User: What is the target, and where does the binder sit?

Model: The target is a Microbacterium protein of the polyketide cyclase / dehydrase and lipid transport family, possibly a single domain of it. The binder, a nanobody, sits against a surface of strands and adjoining loops. All structures and binding outcomes here are computed, not measured.

User: The target sequence is: MLGSSVEVHVDRESVAAGDDVVSHAAVVRVRRGARLSAVIEQVSPDVRVAGWSWVVKVDGVTAAVWSVDHGVQLLIADRRVTQKSVTILFRYFLQIDPVWLFARLEQGARPNREALRAEYQAR

The starting nanobody is: QVQLVESGGGLVQAGGSLRLSCAASGFISRNSARYWYRQAPGKEREWVAAISSSGDYTRYADSVKGRFTISRDNAKNTVYLQMNSLKPEDTAVYYCNVEDFPSDDDADSYWGQGTQVTVSA

A model of the two together, with the target as the first chain:
Amino acid sequence: MLGSSVEVHVDRESVAAGDDVVSHAAVVRVRRGARLSAVIEQVSPDVRVAGWSWVVKVDGVTAAVWSVDHGVQLLIADRRVTQKSVTILFRYFLQIDPVWLFARLEQGARPNREALRAEYQAR
Amino acid sequence: QVQLVESGGGLVQAGGSLRLSCAASGFISRNSARYWYRQAPGKEREWVAAISSSGDYTRYADSVKGRFTISRDNAKNTVYLQMNSLKPEDTAVYYCNVEDFPSDDDADSYWGQGTQVTVSA
């Protein structure tokens, strides 16, 4: 039985062509029982640019929007993470405003980057 | 090749309950998230609920929060949708899928035929 930690298998999408040549995957150990929001913030992307937005998938479920300016905006319950391991993927959503993006996802929009970018630009 | 079979639909009065099942067969990873969608006549298909591979994380559309519960039994490769306090506006064909889909590539290849839920006033 695992002791007091959870393995977080974290990755992020590349933000530019030059960024594609470097793996962004890592395994990070976090305290068992930490809140999901705290775990997401702890493993948030190493690229910290204001105005950029990220859609966060947790074990395949679109769970949050993350940004430098707004931190973690959860789309699901902020449960404690007690499983042996969890996979977290940060999907790069360009400069779509994080608050607008969160609201659209909350309304049930599919998390399709190109569709949401087009919708955002047309507003 | 993955086949998804939805079942459990039917006719129910408002306030009633139904439990839908989605059995997956063919090659499919037990480590994939699963999703429920629905489509009412004349409307676009809308997302309803999602569950992570382990079942630990769930997400619901605002219109069904507190009334619907998604769950899974990985031994049976089956996902369930417990629908309580049903309303006439829940009337739709319900579909399950293995993708939370932004991409068009694979979403339609995993759609089943759906199961009709009809909620009378």

How do they meet?

Model: Numbering runs sequentially along each chain, without an antibody scheme. In CDR2, binder Y57 lies against target L36, V58, D59, I76, R79 and Q83 and hydrogen-bonds to Q83. Binder Y35 in CDR1 bonds to the backbone of target G60, and D100 in CDR3 bonds to target T62.

User: What does F101Y in CDR3 do?

Model: The variant ranks lower than the start, which remains the incumbent. The phenylalanine only grazes target R110, whereas the tyrosine rests on target L89 in a shifted pose. Binder D100 loses its bond to target T62, and binder D56 comes near the similarly negative target D59, both plausible costs.

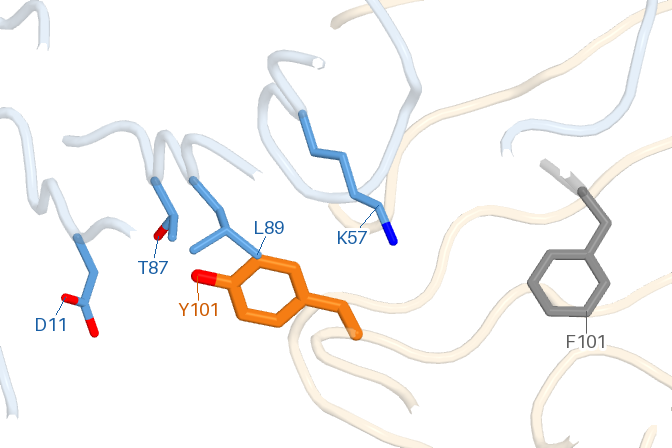
F101Y near target D11, K57, T87 and L89, with the old binder overlaid on the new pose, the old side chain gray, the new one orange and target residues blue. The close-ups each come from a single predicted structure, whose polar contacts are dashed; only those that persist from model to model count as bonds in the text.

User: What about F101Y together with D56I in CDR2 and D104A in CDR3?

Model: This is expected to be a stronger binder and becomes the incumbent. The pose shifts, with binder I56 against target R79 and Q83, Y101 on target T87, and S53 pairing backbones with target D59. Binder position 104 has no steady contact before or after. Removing an acid near target D59 may help, but the effects of D56I and D104A cannot be separated.

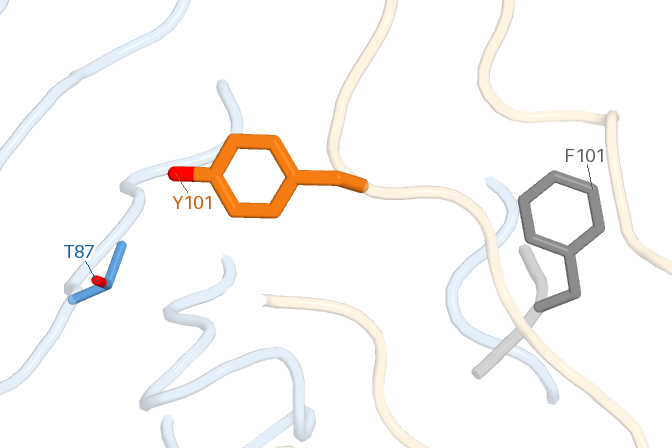
F101Y beside target T87, with the old binder overlaid on the new pose.

User: How do Y35K, Y57F and, in CDR3, D106G fare?

Model: They rank far lower than the incumbent. Binder F57 still meets target L36, V58 and I76, but lacks the hydroxyl that bonds to target Q83. Binder S53 and S54 also lose hydrogen bonds to target D59. Binder positions 35 and 106 make marginal contact at most, so the missing hydroxyl is a reasonable suspect, though it is not isolated.

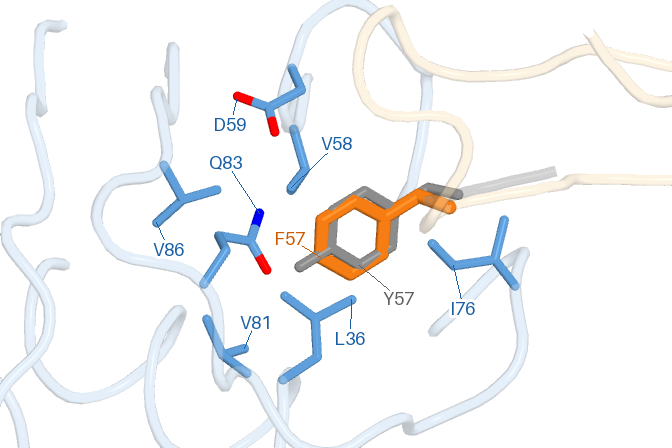
Y57F among target L36, V58, D59, I76 and Q83.

User: And A33L in CDR1 with Y57E and, in CDR3, P102S?

Model: The variant is expected to be a far weaker binder, and it cannot be placed reliably on the target. In the incumbent, binder A33 fits against target G60 and V61, while P102 skims target L89. Leucine may crowd that fit, and glutamate would bring charge into the largely nonpolar patch that binder Y57 covers.

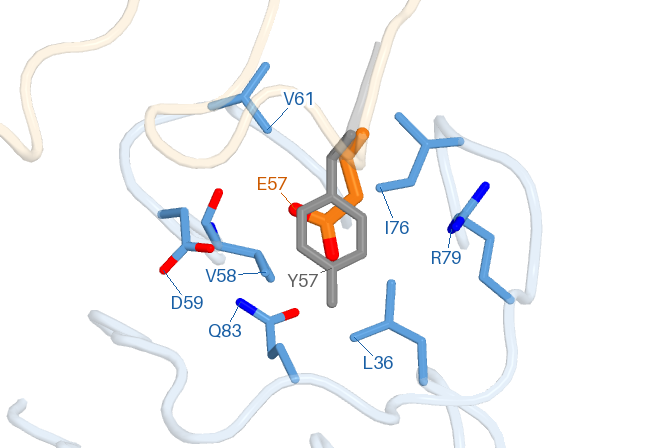
Y57E overlaid on the earlier pose, near target L36, V58, D59, I76 and R79.

User: What happens with S53Y in CDR2?

Model: It ranks lower. The serine holds the backbone of target D59 through both its own backbone and its hydroxyl, whereas the tyrosine hardly reaches that residue. Binder S54 loses its hold there too, suggesting that a bulky ring unsettles this turn.

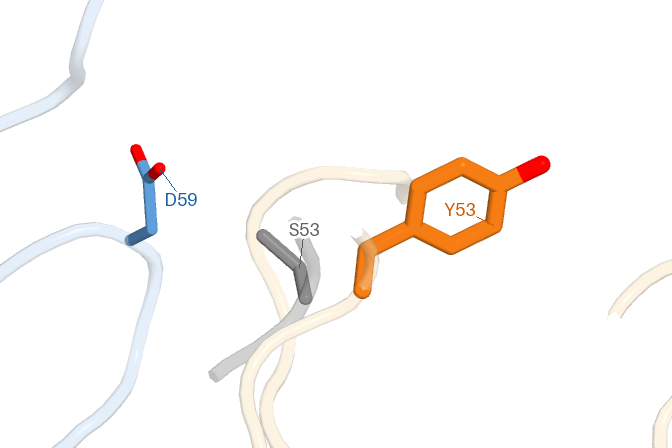
S53Y beside target D59.

User: What about S109D in CDR3?

Model: This replacement ranks higher and is carried forward. Where serine only brushes target R110, aspartate forms a salt bridge, the likely source of the gain. Binder Y101 also gains a hydrogen bond to target R91, and A104 meets target D11, although binder D105 approaches the like charge of target E13.

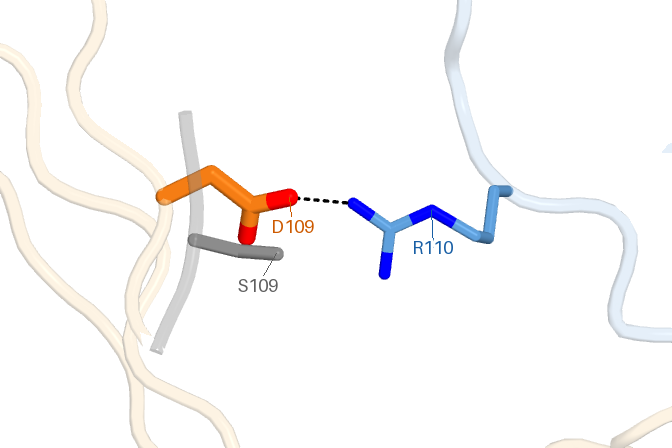
S109D beside target R110.

User: How does S54R in CDR2 compare?

Model: A weaker binder is expected, so serine stays. Arginine trades the serine's hydrogen bond and close fit with target D59 for a salt bridge. Meanwhile binder I56 loses contact with target R79, and Y57 with target L36 and D59. Accommodating the long side chain seems to cost more than the charge pair returns.

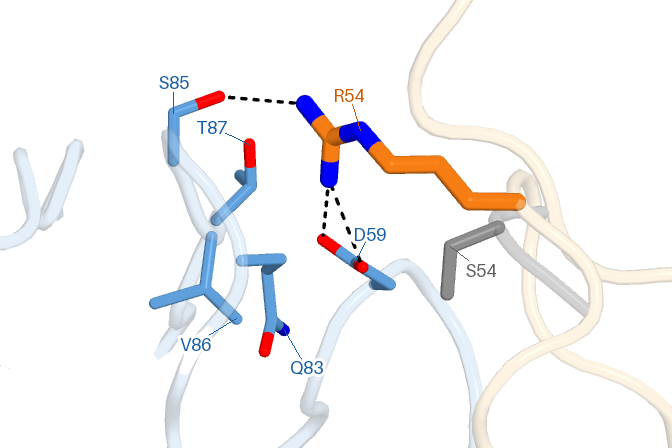
S54R near target D59, Q83, S85, V86 and T87.

User: And S53A?

Model: It ranks lower. Alanine keeps the backbone pairing with target D59 but cannot make the side-chain hydrogen bond, and binder S54 and Y57 each lose some packing. Since both a small and a large replacement fall short, the serine's precisely placed hydroxyl probably matters.

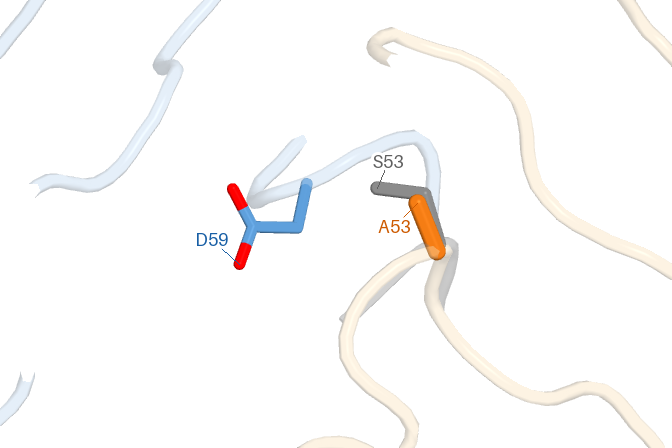
S53A beside target D59.

User: What comes of S53R with N97E and D109W in CDR3?

Model: Together they rank far lower. Binder R53 keeps the backbone pairing with target D59, adds a salt bridge to it and bonds to target T87, but the serine's hydroxyl is gone. Binder E97 takes over the salt bridge to target R110, W109 finds no steady partner, and binder R45 comes near that same positive charge. The contacts do not readily explain so large a drop.

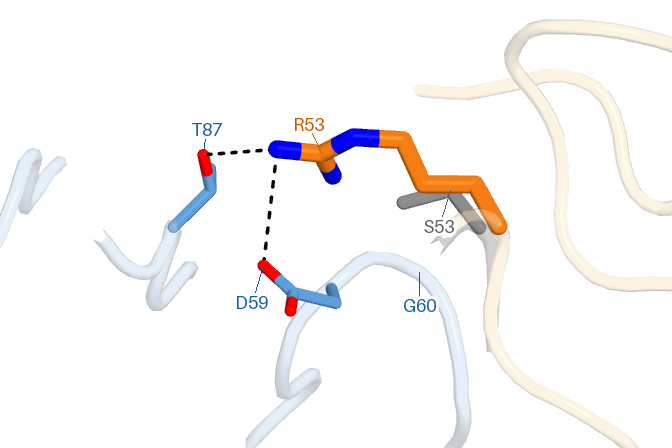
S53R near target D59, G60 and T87.

User: What do I28L and R34T in CDR1 do?

Model: The pair is expected to make a stronger binder, and both join the incumbent. Neither position touches the target steadily, before or after. Elsewhere, the backbone of binder R30 gains a hydrogen bond to target T87, and binder R59 gains one to the backbone of target E106. The effect may be indirect, through loop shape, and neither replacement can be credited alone.

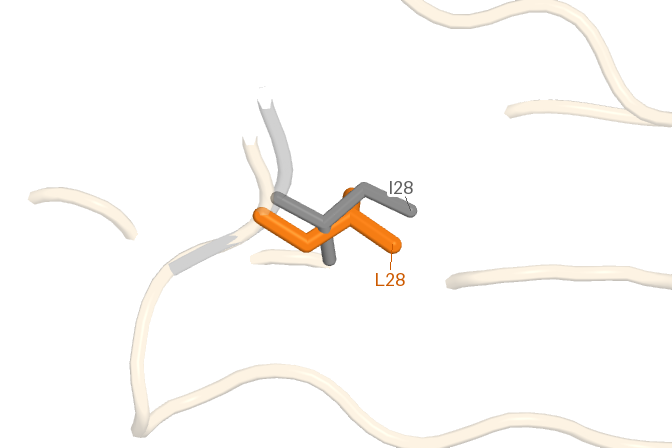
I28L, with no target residue close enough to be drawn.

User: And S32E, in the same loop?

Model: That variant ranks lower. Both side chains only graze target D59 and G60, but binder R30 and N31 lose their hydrogen bonds to target T87, even as N31 makes other contacts. An acid near target D59 may push the loop out of position.

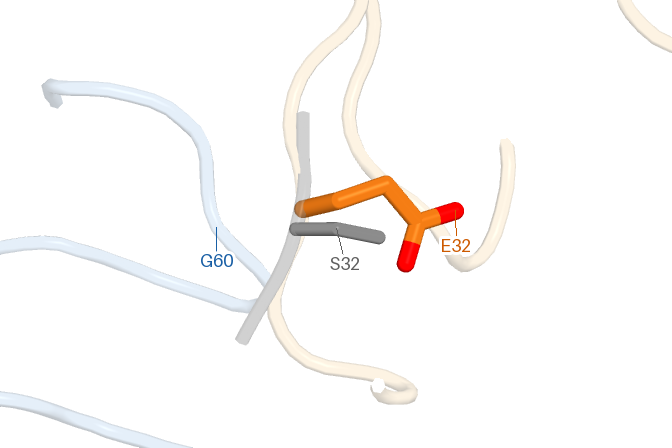
S32E beside target G60.

User: What about I51M in CDR2?

Model: It ranks about level, and the incumbent stays. Either side chain makes only glancing contact with target V61. Binder Y35 gains contacts with target V61 and T62, and W111 with target R110, without evident benefit.

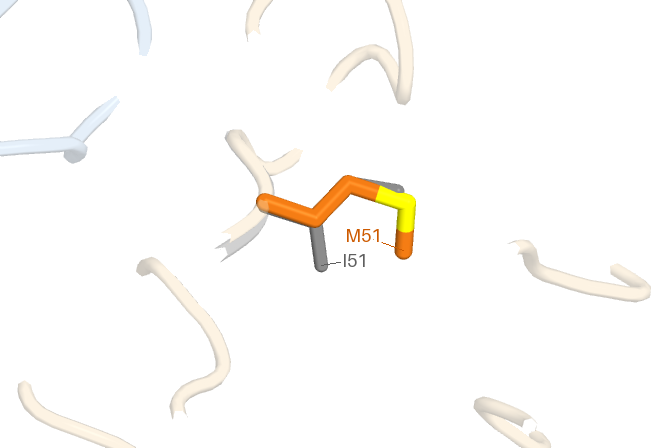
I51M, with no target residue close enough to be drawn.

User: How do I56T, Y57I and Y101S fare together?

Model: A far weaker binder is expected. Binder I57 touches target V58, V61 and I76 but gives up the tyrosine's reach to target L36, D59, R79 and Q83. Binder S101 bonds to target K57, where the ring lies across target K57, L89 and R91. Binder T56 swaps packing for a hydrogen bond to target Q83. Small polar contacts apparently cannot replace two broad aromatic surfaces, though each replacement's share is unknown.

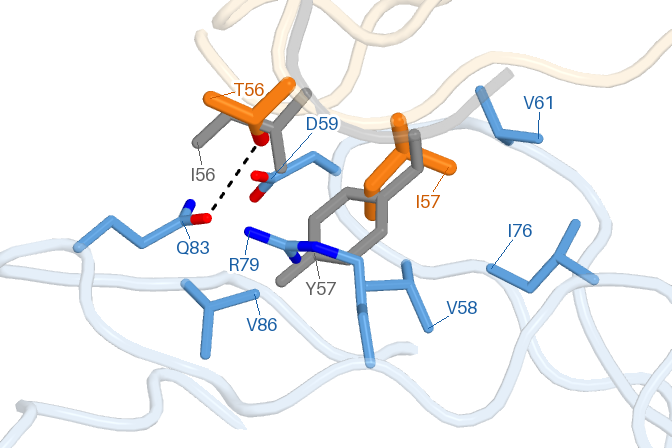
Y57I and I56T near target V58, V61, I76, R79 and Q83.

User: And Y35L, Y57R and, in CDR3, E99L?

Model: The variant ranks far lower, with no dependable pose. Judging from the incumbent, E99L removes a salt bridge to target K57, and Y57R puts a charge against nonpolar target residues. Either could hurt, as could changing binder Y35, despite its light contact.

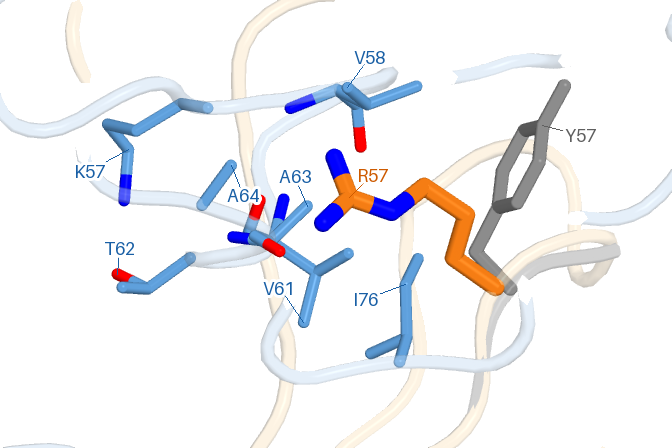
Y57R overlaid on the earlier pose, near target K57, V58, V61, T62 and I76.

User: What happens with N97Y and D109Y?

Model: Predicted binding is about unchanged, so neither is kept. Binder Y109 loses the salt bridge to target R110 and just skims target R91, while binder Y97 settles against target R110. An aromatic ring is a good partner for arginine, so this may compensate, along with new bonds from binder Y35 to target T62.

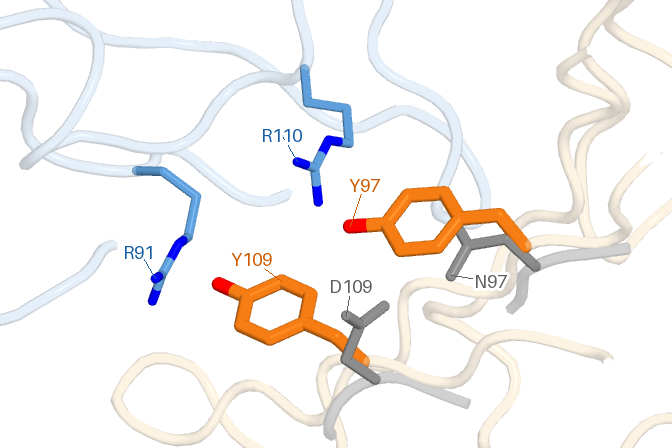
N97Y and D109Y near target R91 and R110.

User: Which design is best overall?

Model: The one carrying I28L, R34T, D56I, F101Y, D104A and S109D ranks far higher than the start and has a confidently predicted interface. Its sequence is: QVQLVESGGGLVQAGGSLRLSCAASGFLSRNSATYWYRQAPGKEREWVAAISSSGIYTRYADSVKGRFTISRDNAKNTVYLQMNSLKPEDTAVYYCNVEDYPSADDADDYWGQGTQVTVSA

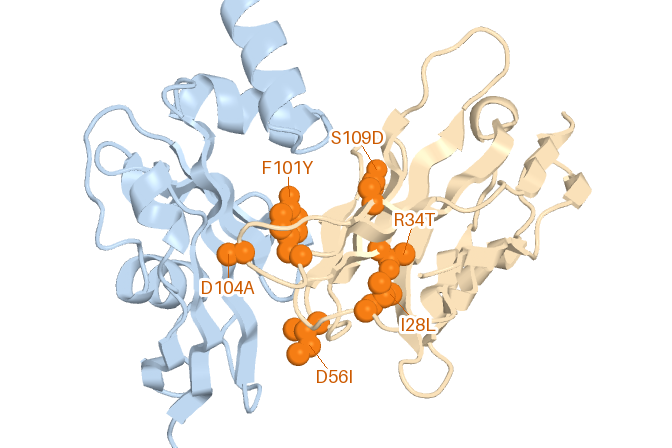
The final complex, with the target pale blue, the binder pale orange and side chains that differ from the start as orange spheres.

User: What does this target want from a binder?

Model: In CDR2, the predictions favor tyrosine at 57, covering target L36, V58 and I76 while bonding to Q83. Every variant replacing it ranks far lower, though always with other changes. They also favor serines at binder 53 and 54 to hold target D59, and the best design has a nonpolar side chain at 56.

In CDR3, the favored arrangement has an acid at 99 facing target K57, a tyrosine at 101 across target K57, L89 and R91, and a partner for target R110. Binder Y101 is favored only in combination. Aspartate at binder 109 suits R110, and the variant with tyrosines at 97 and 109 does about as well. In CDR1, the best design keeps a small A33 against target G60 and V61, with binder R30 and N31 bonded to target T87.

The predictions argue against bulk at binder 53 or 54, an acid at 32, charge at 57, and new salt bridges that come at the expense of close packing.